Client: My target is a single-stranded DNA-binding protein from Acidithiobacillus: MFSKNNAEVIGFLGNDPEVRYSPSGNGVANLRVATSERRKNKDGDYEDHTEWHAVVVLGKQVEHVAKLRKGAYILVEGRLQTRKWQDKEGADRYTTEIVANRVGFLEKKSATDADNEPASEEEGF

The starting minibinder is: GGGEYNPEYAQYSAEDVLFFLDEAIKSGKKMLKNKEYDAAQAAYSEGMLMNMYDNLEAMGADPKKLKEAKKKLEEIRDLVLEIEKAEAAQ

Folding the sequences together gives this model.
Amino acid sequence: MFSKNNAEVIGFLGNDPEVRYSPSGNGVANLRVATSERRKNKDGDYEDHTEWHAVVVLGKQVEHVAKLRKGAYILVEGRLQTRKWQDKEGADRYTTEIVANRVGFLEKKSATDADNEPASEEEGF
Amino acid sequence: GGGEYNPEYAQYSAEDVLFFLDEAIKSGKKMLKNKEYDAAQAAYSEGMLMNMYDNLEAMGADPKKLKEAKKKLEEIRDLVLEIEKAEAAQ
């Protein structure tokens, strides 16, 4: 039997990472990552639809992400983990998060970026 | 389901987890006191701590510390629900 659990999101931090260190020095971080896509609504207009992703960072990478701030552009690769719990009314609730294997820092825009990406042999502009 | 082992969580001792639980309780109480609610963040913290607890249990941590951790998780659950209600009411 084959199975695979791998999730990847590329998006922006909605908040500074929530970082905690125990007295032993072991750290944990929670990230809130936004991804957006444009969707056509029932009136025919396009609007942004934002999905929020809970990301947990464990171990040595915590120090790496602790320097990030709200608005950082990142790649997260990890696995989905869903926990079932019950609220006070006894109803089942589900929380899904990405347990990060890797967090990559992405470059937003550089002075030499692709918006000047000519492909011609003799460039007029 | 119970019995899931995740080696990434194995690095956290029962003492680490108890400390993180206390910090989450303080954070939730601060949200309520200051009326600065972030229910999503509180729920994320709870979920992570529940996973840490499950791993401690799977590794056979001290039953006395597991019972203490479970009690703190129950307090966090109540705080998260209270924060959700307060956030929705504003």
């Amino acid at each position: 039997m084959f199975s695979k659990n791998n999730a990847e999101v590329i998006g922006f931090l909605g908040n500074d990472p929530e970082v905690r260190y125990s007295p032993s020095g072991n750290g944990v971080a929670n990230l809130r990552v936004a991804t957006s896509e444009r969707r056509k609504n029932k009136d025919g207009d396009y609007e942004d639809h934002t999905e929020w992703h809970a990301v947990v960072v464990l171990g040595k990478q915590v120090e790496h992400v602790a320097k990030l701030r709200k608005g950082a552009y990142i790649l997260v690769e990890g696995r989905l983990q869903t926990r079932k719990w019950q609220d006070k009314e006894g109803a089942d609730r589900y929380t899904t998060e990405i347990v990060a294997n890797r967090v990559g820092f992405l470059e937003k825009k550089s002075a030499t970026d692709a918006d000047n990406e000519p492909a011609s042999e003799e460039e007029g502009f | 389901g119970g019995g899931e082992y995740n080696p990434e969580y194995a690095q956290y001792s029962a003492e680490d987890v108890l400390f993180f639980l206390d910090e989450a309780i303080k954070s939730g109480k601060k949200m309520l006191k200051n009326k600065e609610y972030d229910a999503a963040q509180a729920a994320y913290s709870e979920g992570m701590l529940m996973n840490m607890y499950d791993n401690l249990e799977a590794m056979g941590a001290d039953p006395k510390k597991l019972k203490e951790a479970k009690k703190k998780l129950e307090e966090i659950r109540d705080l998260v629900l209270e924060i959700e209600k307060a956030e929705a009411a504003q």

How does it sit?

Consultant: Its helices lie against the target's strands. On helix 1, D16 hydrogen-bonds to target S22, S24 and N26, while F19 and F20 cover the stretch from target R20 to P23. Helix 2 runs past target E18, V28 and R83, and helix 3 reaches target W85. All structures and outcomes here are computed, not measured, with each effect coming from a comparison of predicted interfaces. Each variant is judged against the template, the best design so far.

Client: What does K67→A do?

Consultant: Predicted binding is essentially unchanged. On helix 3, neither lysine nor alanine makes lasting contact with the target, so the template keeps K67.

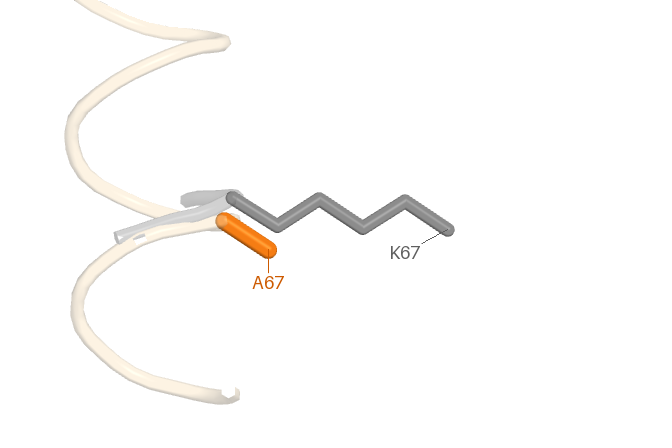
K67→A has no target residue near enough to draw; close-ups show old side chains in gray, new ones in orange and target residues in blue. Only one of the repeated predictions is pictured each time, with dashes for its possible hydrogen bonds; a bond that most other predictions lack is treated as absent in the text.

Client: And D16→F?

Consultant: That variant is predicted to bind much more weakly, and it has no reliable placement on the target. A bulky phenyl ring cannot supply the aspartate's hydrogen bonds to target S22, S24 and N26, which probably help anchor helix 1.

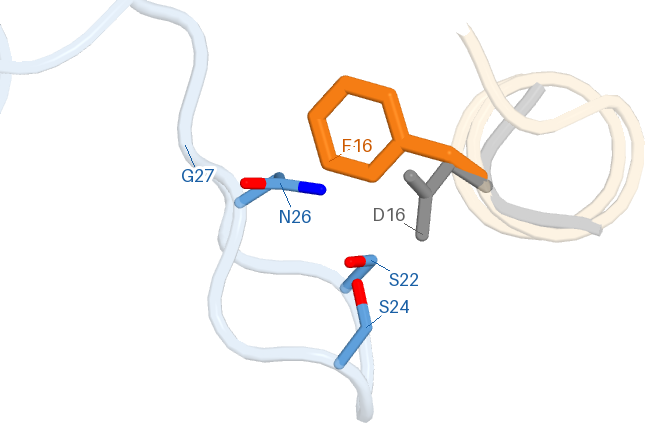
D16→F is overlaid on the template's pose beside target S22, S24, N26 and G27.

Client: What about S45→K, on helix 2?

Consultant: It comes out ahead in the prediction and becomes the template. Serine hydrogen-bonds to target E18, whereas lysine lies along that glutamate and forms a salt bridge with it, a plausible source of the gain. Elsewhere, binder Y44 picks up target T95 and E97, while binder N51 loses its bond to E97.

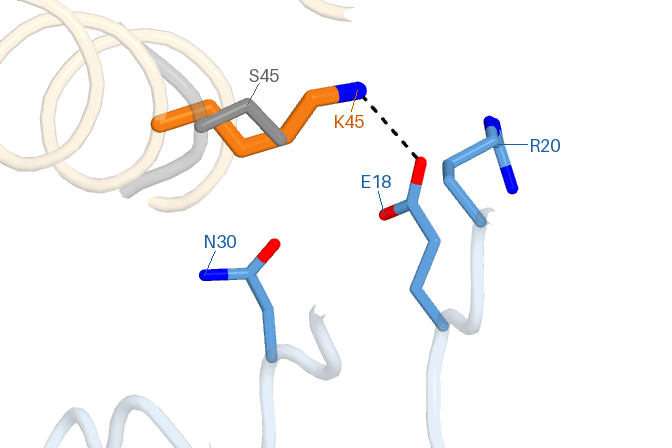
S45→K is shown with target E18, R20 and N30.

Client: Suppose D16→N and D54→N go in together?

Consultant: The result is expected to be a far weaker binder, with no dependable pose. Both replacements remove a negative charge, one from the hydrogen-bond cluster at target S22, S24 and N26, the other from a salt bridge with target R83. Their effects cannot be separated here.

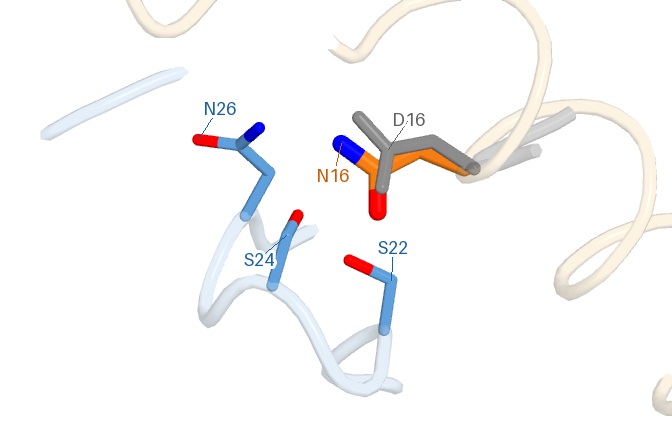
D16→N is laid onto the template's pose near target S22, S24 and N26.

Client: How do S27→D and Q41→M fare?

Consultant: Together they are predicted to bind more tightly, and both enter the template. On helix 1, serine only grazes target E18, while aspartate forms a salt bridge with target R20 despite sitting near E18's like charge. On helix 2, methionine trades glutamine's hydrogen bond to E18 for packing against E18 and target N30. Either replacement, or both, could be responsible.

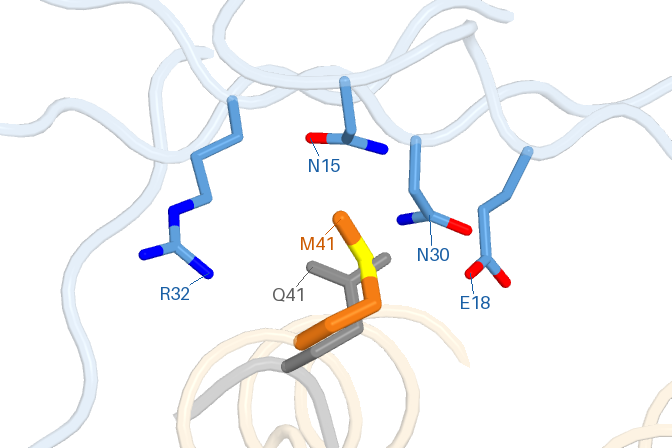
Q41→M appears among target N15, E18, N30 and R32.

Client: What happens with N51→S?

Consultant: It comes out level in the prediction, so N51 stays. From helix 2, serine hydrogen-bonds to target Q81 and R83 just as the template's asparagine does, suggesting that either small polar group serves.

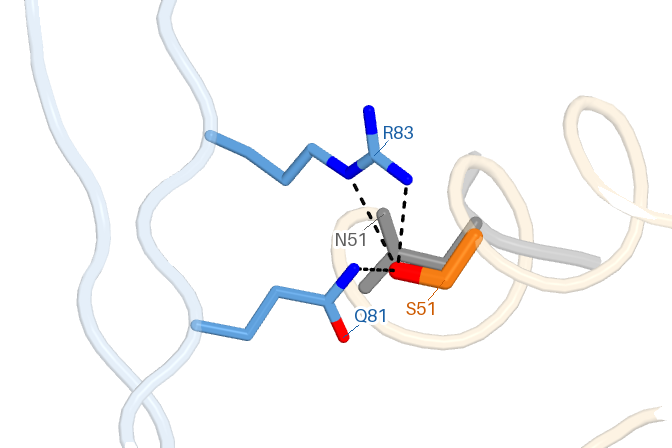
N51→S is shown with target Q81 and R83.

Client: And E23→D, on helix 1?

Consultant: Expected binding hardly moves, and the template keeps E23. The shorter acid still rests against target R20 and preserves the salt bridge.

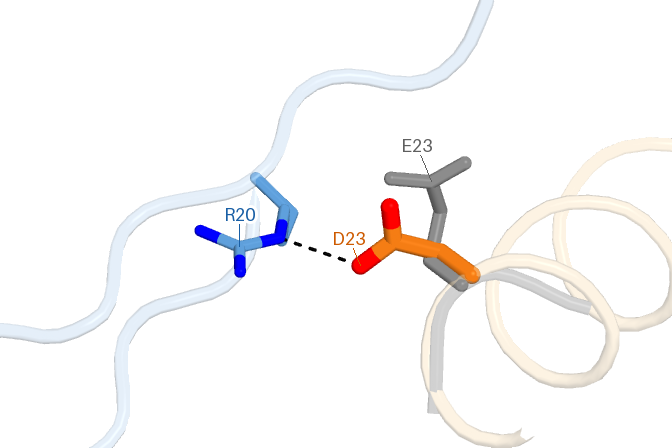
E23→D is drawn beside target R20.

Client: What does F19→L do?

Consultant: It falls far behind in the prediction. Phenylalanine spreads across target Y21, S22 and P23, but leucine reaches only P23. Binder K45 and L81 also lose some packing. Hydrophobicity alone seems insufficient here, and the broad, flat ring probably matters.

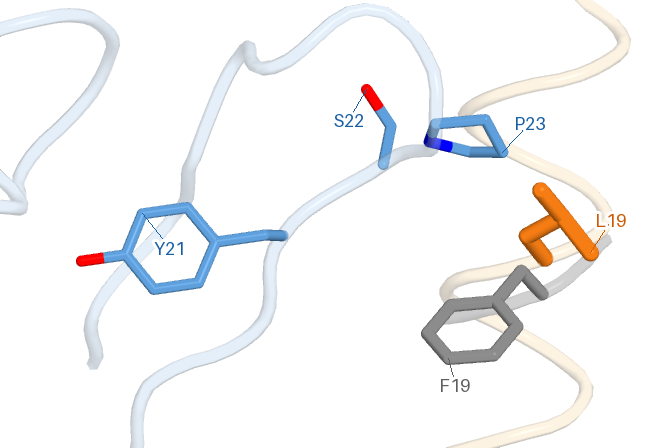
F19→L is shown against target Y21, S22 and P23.

Client: What if M41→Q and K45→S restore those starting residues?

Consultant: That variant is predicted to bind much more weakly. Both restored side chains hydrogen-bond to target E18, but the lysine's salt bridge and the methionine's contact with target N30 disappear. So do the salt bridges from binder E23 to target R20 and from binder D54 to target R83. Binder D27 is still present, so it does not sustain the gains by itself.

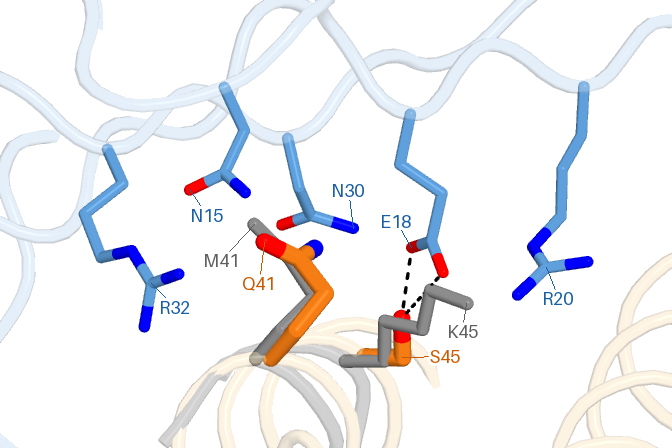
M41→Q and K45→S appear with target N15, E18, R20, N30 and R32.

Client: How about F19→L with E23→P?

Consultant: A much weaker binder is expected, and no trustworthy pose emerges. Besides losing the ring, it gives up the glutamate's salt bridge to target R20, and proline may distort helix 1. F19→L is already costly alone, so proline's share is unclear.

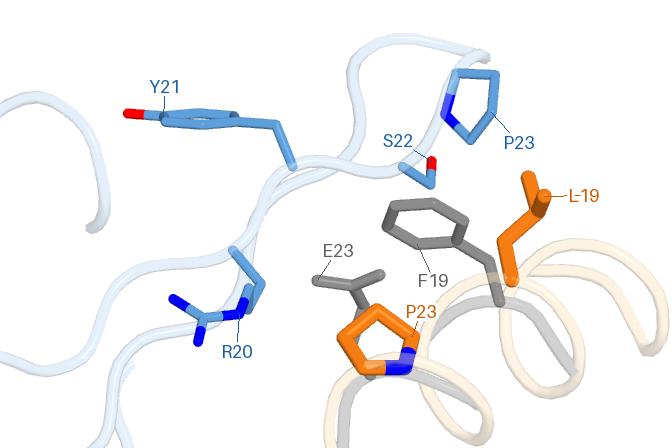
F19→L and E23→P are overlaid on the template's pose beside target R20, Y21, S22 and P23.

Client: What about D54→W, on helix 2?

Consultant: It comes out behind in the prediction. Tryptophan leans against target R83 but cannot pair with its charge as aspartate does. Binder Y9 and N51 gain hydrogen bonds to target E97, yet these apparently do not compensate.

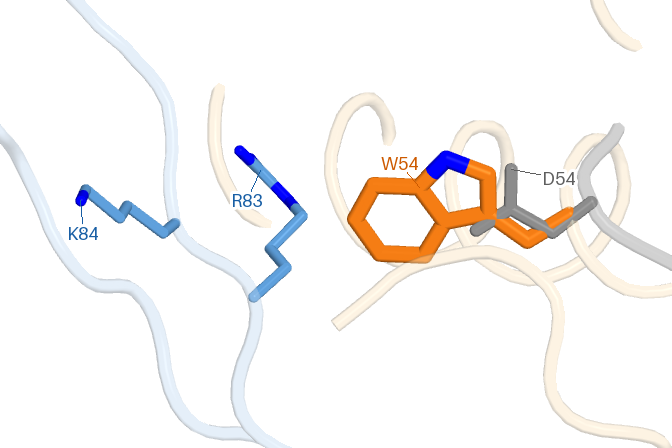
D54→W is shown with target R83 and K84.

Client: And M52→Q?

Consultant: Binding is predicted to be far weaker. The helix 2 methionine sits against target V28, whereas glutamine leaves that valine and only brushes target L58. A polar amide is probably a poor match for this hydrophobic patch.

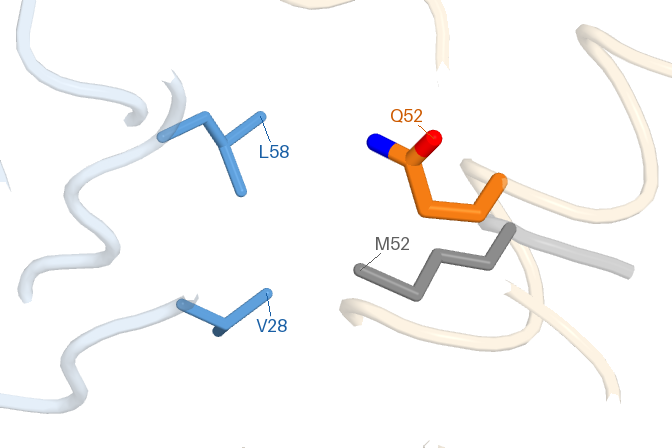
M52→Q is drawn near target V28 and L58.

Client: What does E84→K do, on helix 3?

Consultant: This is expected to be a weaker binder. Glutamate forms a salt bridge with target R93, while lysine finds no lasting partner. The lost pairing, or a positive charge near that arginine, could account for it.

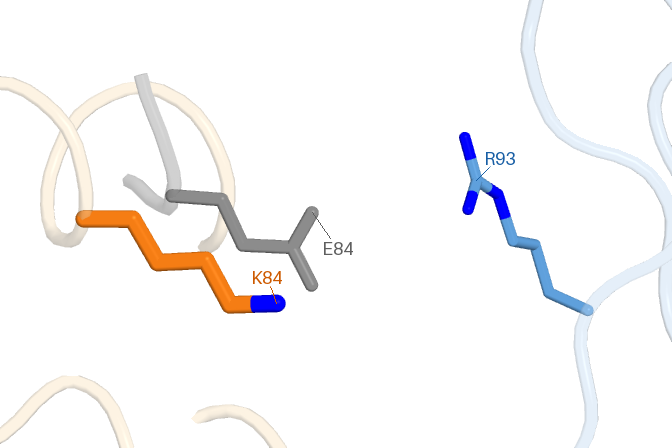
E84→K is shown with target R93.

Client: How does K45→D fare?

Consultant: The prediction puts it far behind. Aspartate gains a salt bridge to target R20 and a hydrogen bond to target N30, but it sets a negative charge beside target E18. The salt bridges from binder E23 to R20 and from binder D38 to target R32 also vanish. Position 45 appears better used to complement E18 than to compete for R20.

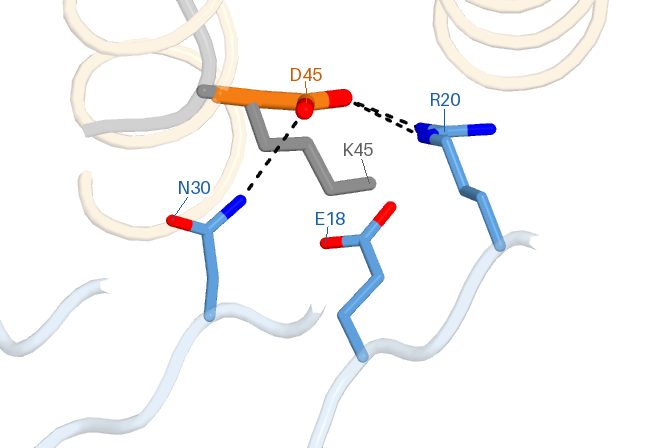
K45→D appears with target E18, R20 and N30.

Client: What about E46→F, on helix 2?

Consultant: It is predicted to bind more tightly and becomes the template. Glutamate has no steady partner on the target, whereas phenylalanine settles against target W85. Covering more of that large aromatic side chain likely explains the gain. Binder K45 also shifts its packing from target E18 to N30, keeping its salt bridge and easing away from the positive charge of target R20.

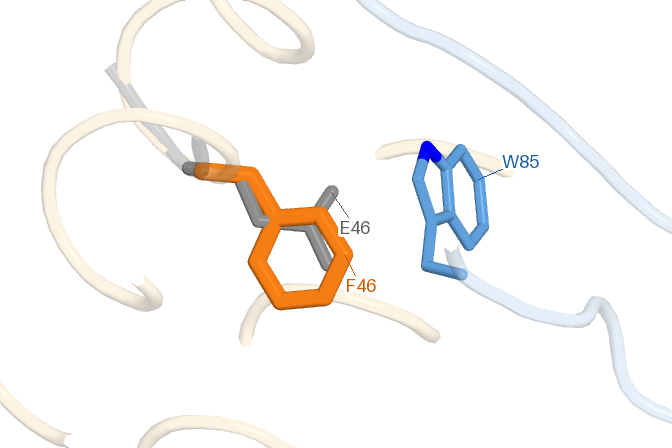
E46→F is shown beside target W85.

Client: And F19→M together with R77→E?

Consultant: The pair is expected to make a much weaker binder. Methionine, like leucine, holds target P23 but loses Y21 and S22. On helix 3, glutamate keeps arginine's contact with target W85 and adds packing and a backbone hydrogen bond at target K88. Binder D16 also loses its bond to target N26. The missing ring is a reasonable suspect, though neither replacement is isolated.

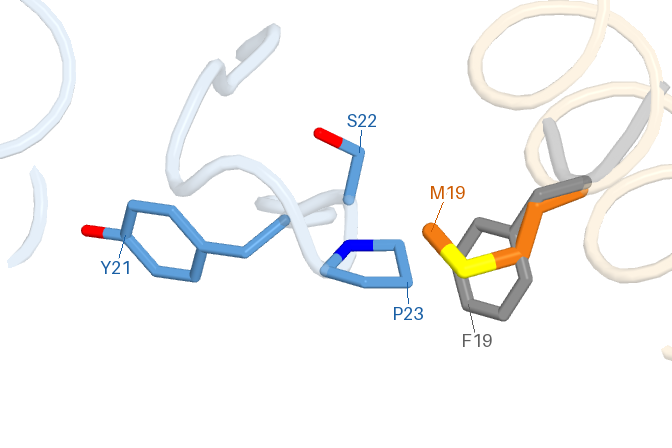
F19→M is drawn against target Y21, S22 and P23.

Client: What happens with M48→V?

Consultant: Predicted binding stays about the same, so M48 remains. From helix 2, methionine touches target V28 and V56, and valine only V56. This position's contact with V28 seems dispensable, perhaps because binder F20 and M52 also cover it.

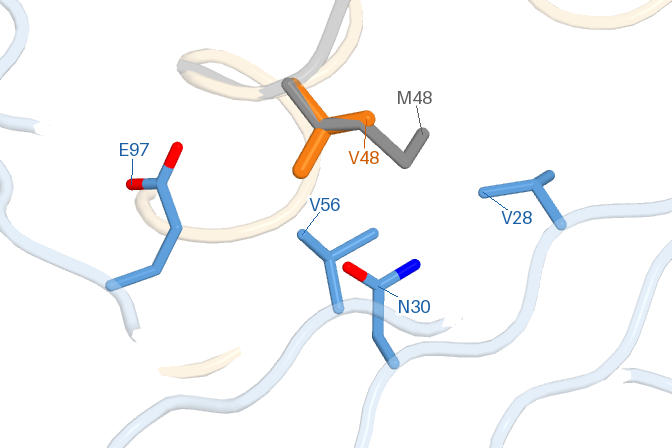
M48→V appears among target V28, N30, V56 and E97.

Client: How about L81→M with E84→F?

Consultant: They come out even with the template in the prediction and are not carried forward. Methionine keeps leucine's contacts with target W85 and D87 and also reaches R93, while phenylalanine gives up the R93 salt bridge and finds no stable contact. The effects may cancel, or that bridge may matter less than E84→K suggests.

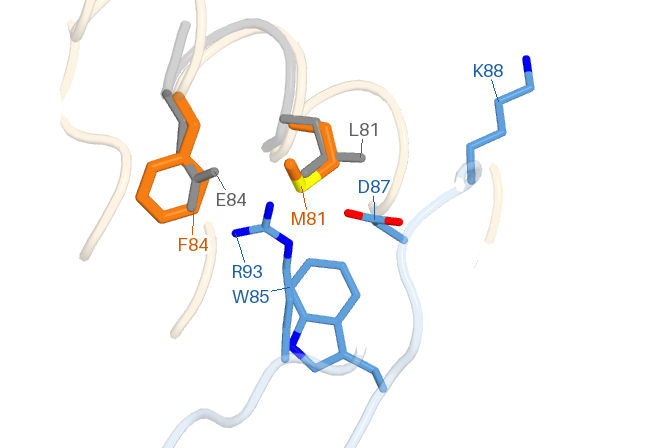
L81→M and E84→F are shown with target W85, D87, K88 and R93.

Client: Which design is best overall?

Consultant: The one carrying S27→D, Q41→M, S45→K and E46→F. It has a confidently modelled interface and is predicted to bind much more tightly than the start: GGGEYNPEYAQYSAEDVLFFLDEAIKDGKKMLKNKEYDAAMAAYKFGMLMNMYDNLEAMGADPKKLKEAKKKLEEIRDLVLEIEKAEAAQ

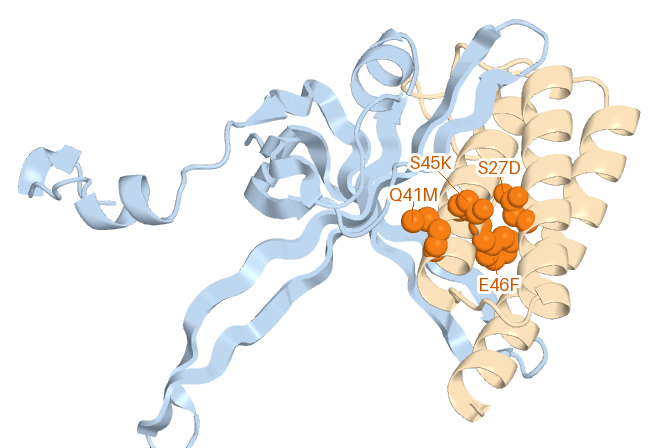
The final complex shows the target in pale blue, the binder in pale orange and side chains that differ from the start as orange spheres.

Client: So what does this target want from a binder?

Consultant: On helix 1, the predictions favor aspartate at 16 for the polar cluster of target S22, S24 and N26, and phenylalanine at 19 across target Y21 to P23. Either acid at 23 suits target R20.

On helix 2, they favor lysine at 45 for target E18, an aromatic ring at 46 for target W85, hydrophobic methionine at 52 for target V28, and aspartate at 54 for target R83. Aspartate at 27 and methionine at 41 are favored as a pair. There is some freedom at binder positions 48, 51 and 67, where valine, serine and alanine respectively make little difference.

The predictions argue against a bulky hydrophobe at 16, leucine and probably methionine at 19, an acid at 45, a polar amide at 52, tryptophan at 54 and a positive charge at 84. New contacts are no guarantee of progress when they come at the cost of a well-matched charge or a well-fitted hydrophobic surface.